Substitutions in a nanobody against an OmpA family protein

The target was an OmpA family protein from Ferrimonas sediminum, possibly a single domain of it. Its site comprised a helical face and the exposed edge of a neighboring strand. All structures and outcomes described here were computed, and none was measured.

Target sequence: MAILKEVAQRLKHNPRAIAVTGHTDDRGSASYNQQLGLARADSASRALAEMGVDESKLDSSSAGESQPWKSNDSSEGRAANRRVEIRRD

Starting nanobody: EVQLVESGGGLVQPGGSLRLSCAASGFTISDYTMAWFRQAPGKEREGVSGINLGFGRAYYADSVKGRFTISSDNAKNTVYLQMNSLRPEDTAVYYCARLQPGYSRGLRASLYDYWGKGTLVTVSS

A model of the two together, with the target as the first chain:
């Protein structure tokens, strides 16, 4: 929560779109993980909006399991893949 | 065939209210995020408000927050925009749009795959 507050402060005056993308590990079906990614992205976007980020700039999407950051072969890699990515566009 | 038909635009004095309707056909709105955009003369189309009908969450551009309310009637397959405390800068053609699959929210026009023809709202004394 402290990290998200810091991100929101940097983004409050950003004139460009902010992409919020939800990611999962590879456990479960692809369609389930797509839905889970959407829920993560939406929750992060709502939190940013509550902290003052203009909602018109927040694009929330899901990549599901399709864009792993680390290997899904270990529990540490899967934990790293269960993430929300926030990018300035 | 997917169609979006807006109605309810007109001329209104500052401080007044209007309600816009967007009747959808060819799909079920409850499966999508629906949004309103507007385009003033000489300006780019801008996002106003959206509603994700699966999560049941509405969102708003800062310029309209507190004055505009987006809602739906799923039985009529229709989305509404209640516009209160209207200002001259709200003058624009208002468009209804459907967000592409894979997104749950967004107010960038490029994310939207279907659009209505628009309804004109003029706020002038």

Numbering runs sequentially along each chain, without an antibody scheme. The nanobody's CDR2 lay against target Leu38, Ala39, Asp42 and Arg46, while CDR3 followed the strand from target Asp59 to Ser62. Each trial was compared with the working design, the best found up to that point.

1. The substitutions R57Y/R105E had a strongly negative predicted effect. Both binder arginines had formed salt bridges with target Asp42, and Arg105 also with target Glu55. The variant could not be placed reliably. Losing both positive charges and putting glutamate beside acidic residues probably disfavored the pairing.

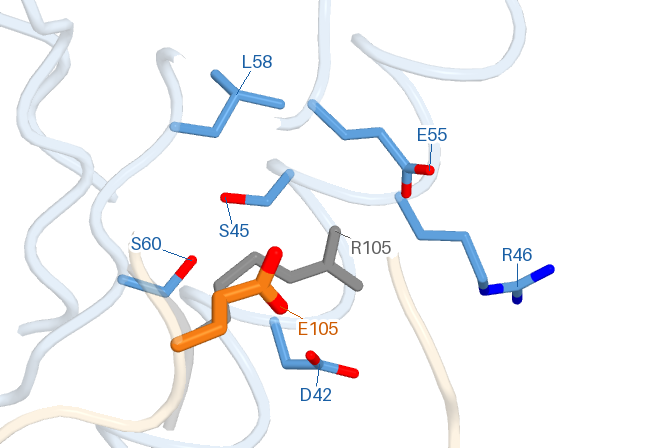
R105E laid onto the earlier pose near target Asp42 and Glu55, with the old side chain gray, the new one orange and target residues blue. Dashes in these pictures mark polar contacts in a single prediction; the discussion ignores those that don't recur across predictions.

2. For F55Y/S104L, the predicted effect was also strongly negative. Binder Phe55 and Ser104 had both rested against target Leu38, with Phe55 also covering Ala39 and Asp42. No dependable model of the complex emerged, leaving the cause unresolved.

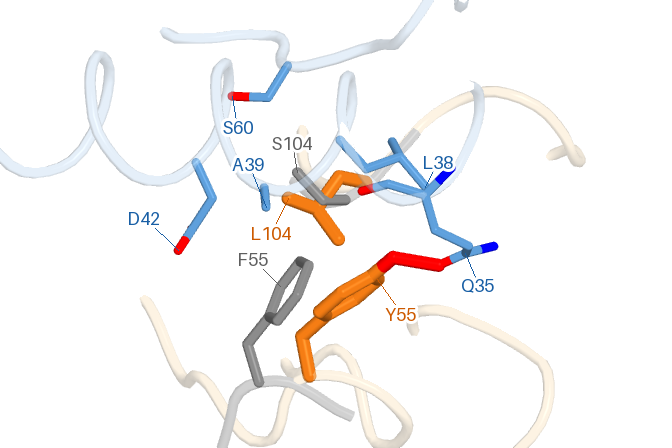
F55Y/S104L near target Leu38, Ala39, Asp42 and Ser60.

3. G54K/F55L gave a positive predicted effect and became the working design. Where glycine had made no lasting contact, the long side chain of binder Lys54 hydrogen-bonded to target Gln35. Binder Leu55 gave up target Leu38 but kept Ala39 and Asp42, and binder Arg57 gained a hydrogen bond to target Ser43. Either substitution could have contributed.

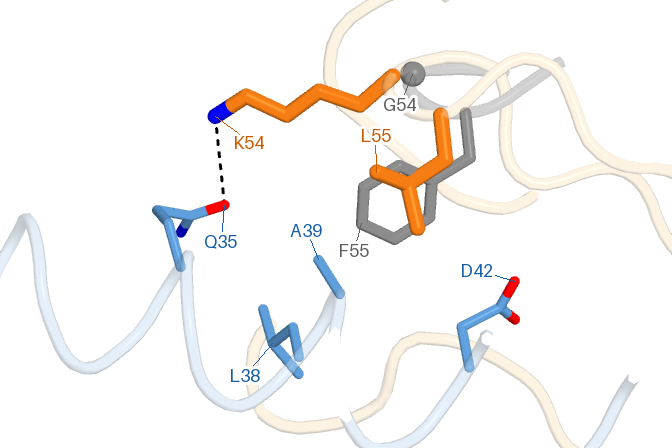
G54K/F55L beside target Gln35, Leu38, Ala39 and Asp42.

4. With R57Y/S104T/A109P, the predicted effect was sharply negative. Binder Tyr57 and Thr104 each hydrogen-bonded to target Asp42, but the Arg57 salt bridge was gone and binder Leu55 lost its hold on the helix. Position 109 made no steady contact in either design. The neutral hydroxyls may have compensated poorly for these losses.

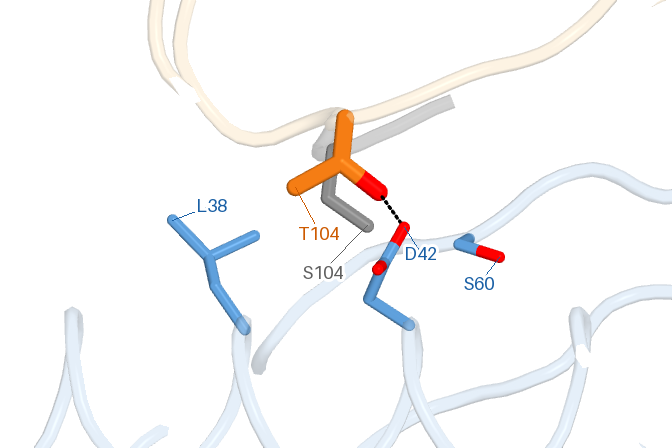
S104T beside target Leu38, Asp42 and Ser60.

5. A strongly negative predicted effect followed R57F/A58T. Binder Phe57 only grazed target Asp42, giving up arginine's salt bridge and its hydrogen bond to target Ser43. Binder Leu55 and Ser104 also lost their packing against the helix, while position 58 remained peripheral. Here the ring apparently offered little in exchange for the charge.

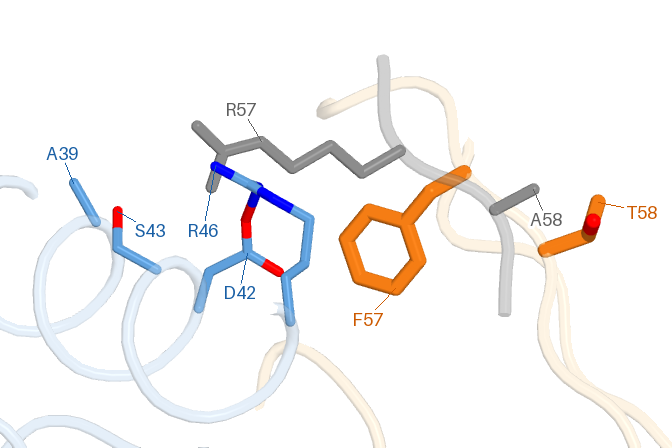
R57F/A58T near target Ala39, Asp42, Ser43 and Arg46.

6. The reversion L55F was predicted to have a negative effect. Binder Phe55 regained target Leu38 while keeping Ala39 and Asp42, so the contacts did not explain the decline. In this background, leucine was preferred despite touching less of the helix.

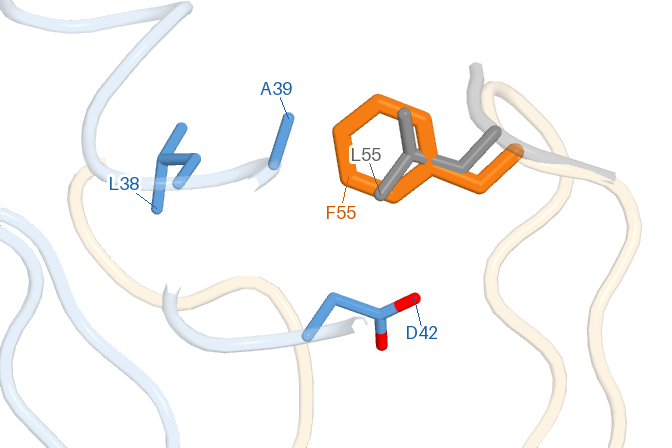
L55F against target Leu38, Ala39 and Asp42.

7. L107S, whose predicted effect was positive, became the working design. Binder Leu107 had leaned on target Ser56. Serine instead lay against target Lys57 and hydrogen-bonded to Asp59 through both side chain and backbone. A small hydroxyl donor seemed to suit this carboxylate, enough to outweigh losses such as the packing of binder Ser104 on target Leu38.

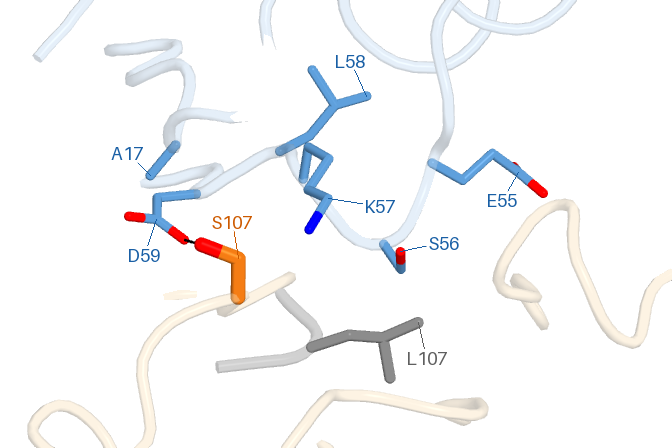
L107S beside target Ser56, Lys57, Leu58 and Asp59.

8. G102R/Y103R/L111V produced a large negative predicted effect. Binder Gly102 had paired its backbone with target Ser62, while Tyr103 and Leu111 had rested on target Ser61 and Asp59, respectively. The variant's position was uncertain. Bulk in place of glycine may have disturbed the strand pairing, although the other substitutions could also have been responsible.

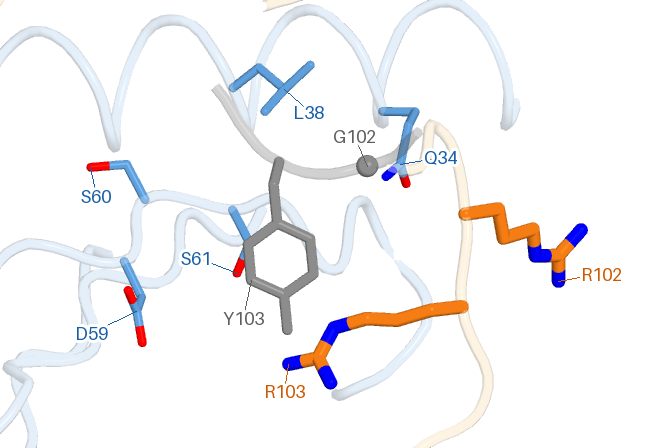
G102R/Y103R laid onto the earlier pose near target Gln34, Leu38, Ser60 and Ser61.

9. For L55F/R57F/S104I, the predicted effect was positive, and all three were carried into the working design. Binder Ile104 kept serine's backbone pairing with target Ser60 and added packing against Leu38, Asp42 and Ser60. Binder Phe55 reached target Leu38 and made a backbone hydrogen bond to Arg46. Binder Phe57 lay on target Asp42 and Arg46, giving up a salt bridge but removing a positive charge from beside Arg46. Binder Tyr60 and Lys65 lost their links to target Glu55.

Both phenylalanines had appeared in unfavorable trials, which suggested that their value depended on their surroundings. Together the three residues may have formed a continuous nonpolar surface over the helix.

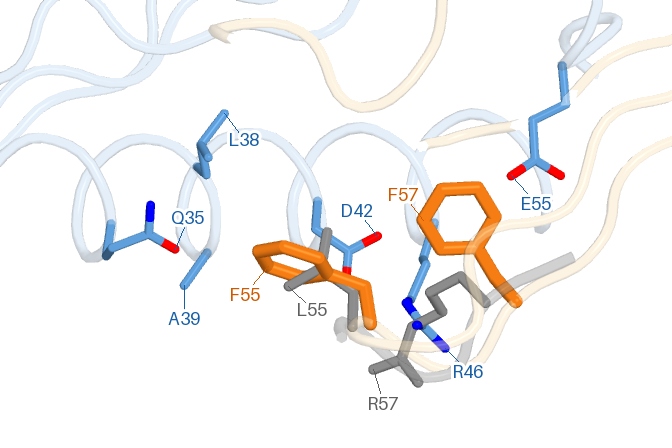
L55F/R57F beside target Leu38, Asp42 and Arg46.

10. The predicted effect of G102L/I104Y was strongly negative. Binder Gly102 and Ile104 had both paired with the target strand, at Ser62 and Ser60, and the variant had no reliable placement. Larger side chains may have crowded the space between strand and helix.

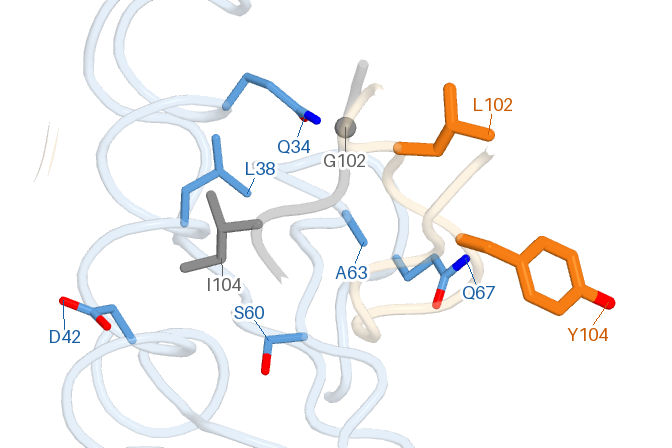
G102L/I104Y laid onto the earlier pose near target Gln34, Leu38, Asp42 and Ser60.

11. S30T/M34L/A58T had a neutral predicted effect and was not adopted. Binder positions 30 and 34 in CDR1 made no persistent target contact, and position 58 only brushed target Glu55 before and after. Binder Arg105 lost some packing on that glutamate without evident cost.

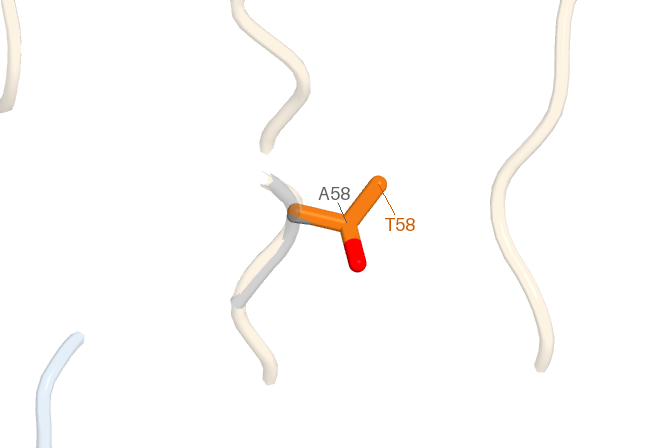
A58T, with no target residue close enough to be drawn.

12. On its own, A58T was neutral in predicted effect. Like alanine, binder Thr58 scarcely reached target Glu55. This tolerance pointed toward R57F as the likelier liability in trial 5, although the background had since changed.

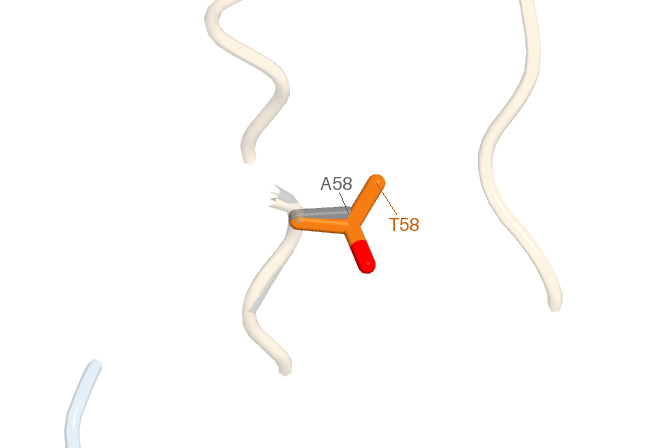
The single substitution A58T, with no target residue near enough to show.

13. S30T alone made no appreciable difference to the prediction. Neither residue engaged the target, so the added methyl group had no partner there.

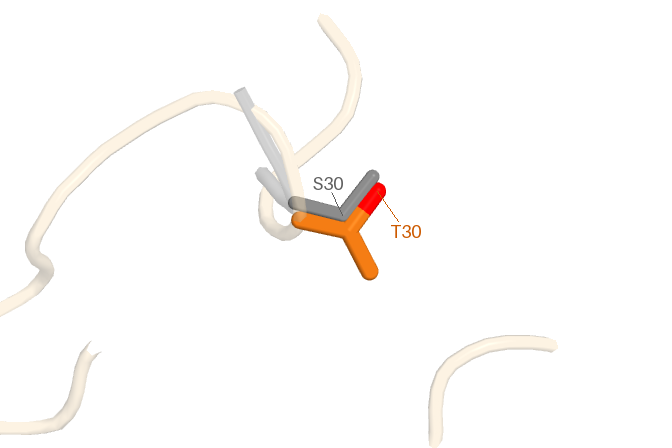
S30T, with no target residue within drawing range.

14. F57Y/S107N had a markedly negative predicted effect. Binder Tyr57 covered target Asp42 and Arg46 as phenylalanine had. Binder Asn107 kept its backbone bonds and additionally touched target Ala17 and Ser56, but lacked serine's side-chain hydrogen bond to Asp59. Binder Arg108 also left target Ala17. The missing serine bond was a plausible cause, though the tyrosine could not be excluded.

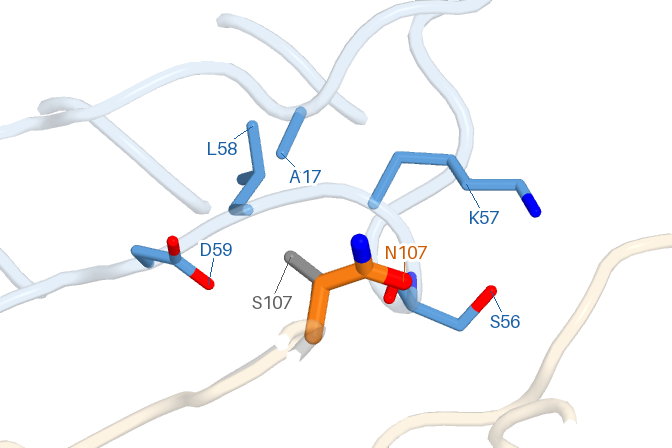
S107N beside target Ala17, Ser56, Lys57 and Asp59.

15. For M34L alone, the predicted effect was neutral. This conservative hydrophobic exchange left binder position 34 without steady target contact, as before.

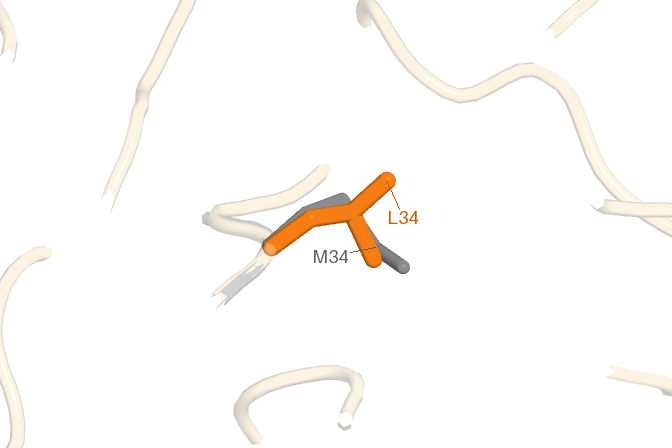
M34L, with no target residue near enough to appear.

16. F55Y/Y103F/R105Q carried a large negative predicted effect. Binder Gln105 hydrogen-bonded to target Arg46 and the Glu55 backbone, but could not replace arginine's salt bridges to Asp42 and Glu55. Binder Tyr55 gained a hydrogen bond to target Gln35 and lost the one to Arg46, while Phe103 preserved tyrosine's contacts. Binder Gly106 also stopped pairing with target Leu58. Loss of the charge was the likeliest explanation, though it was not tested alone.

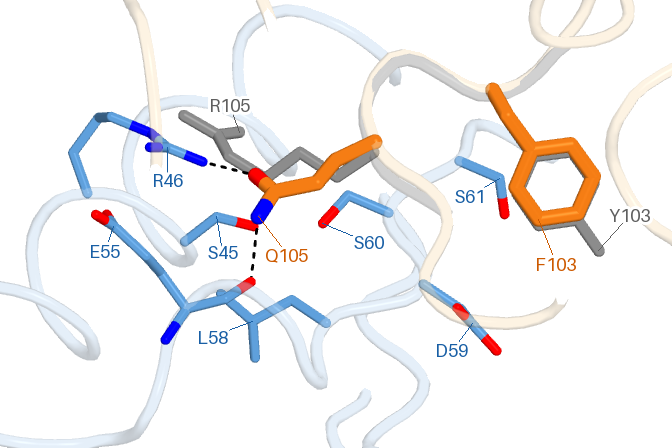
Y103F/R105Q near target Arg46, Glu55, Asp59 and Ser61.

17. The predicted effect of G56R was neutral, and glycine was retained. Binder position 56 hardly touched target Arg46 with either residue, suggesting that the new charge stayed clear of the interface.

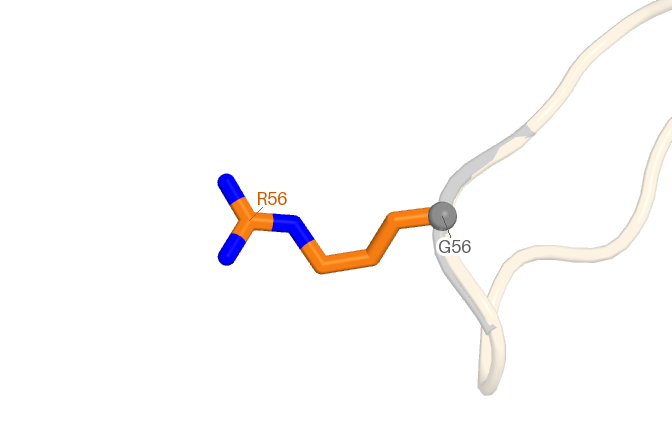
G56R, with no target residue close enough for inclusion.

18. Reversion by S107L had a strongly negative predicted effect. Binder Leu107 returned to target Ser56 and kept a backbone bond to Asp59, but lost the side-chain bond and the backbone pairing with target Leu58. Binder Tyr103 also left target Asp59. As in trial 7, the hydroxyl appeared to help seat CDR3 along the strand.

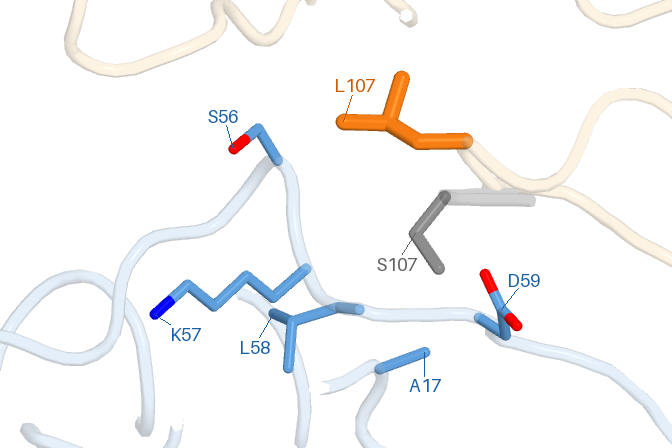
S107L beside target Ser56, Lys57, Leu58 and Asp59.

The best design overall came from trial 9. It carried G54K/R57F/S104I/L107S, with binder position 55 restored to phenylalanine. It was predicted to be far better than the start, and its interface was modelled with confidence.

Final nanobody: EVQLVESGGGLVQPGGSLRLSCAASGFTISDYTMAWFRQAPGKEREGVSGINLKFGFAYYADSVKGRFTISSDNAKNTVYLQMNSLRPEDTAVYYCARLQPGYIRGSRASLYDYWGKGTLVTVSS

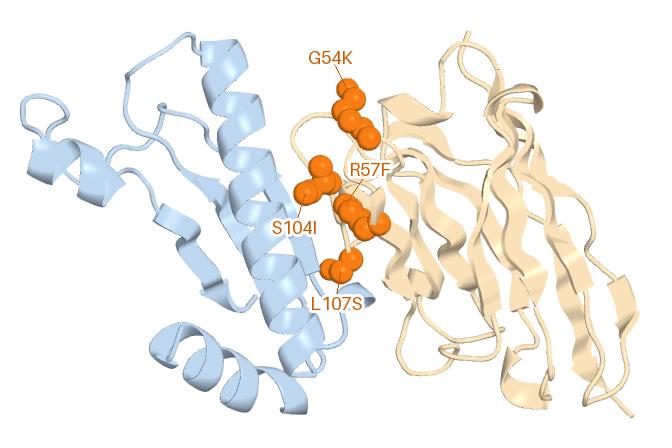
The final complex, with the target pale blue, the binder pale orange and side chains that differ from the start as orange spheres.

The predictions favored a binder whose CDR3 backbone paired with target Leu58, Ser60 and Ser62. Along this stretch they favored glycine at binder position 102, arginine at 105 to bridge target Asp42 and Glu55, and serine at 107 to hydrogen-bond to Asp59. Serine had the clearest support, having beaten leucine as a single substitution in both directions. Binder Tyr103, Arg108 and Leu111 surrounded the same aspartate.

Over target Leu38, Asp42 and Arg46, the predictions favored binder Phe55, Phe57 and Ile104 as a set. Binder Lys54 was retained but made no steady contact in the final model, and the substitutions at 30, 34, 56 and 58 offered no gain. The clearest change to avoid was leucine at 107. Also disfavored, though only ever tested in combinations, were bulk at 102, loss of the positive charge at 105, asparagine at 107, tyrosine at 55 or 57, and leucine, threonine or tyrosine at 104.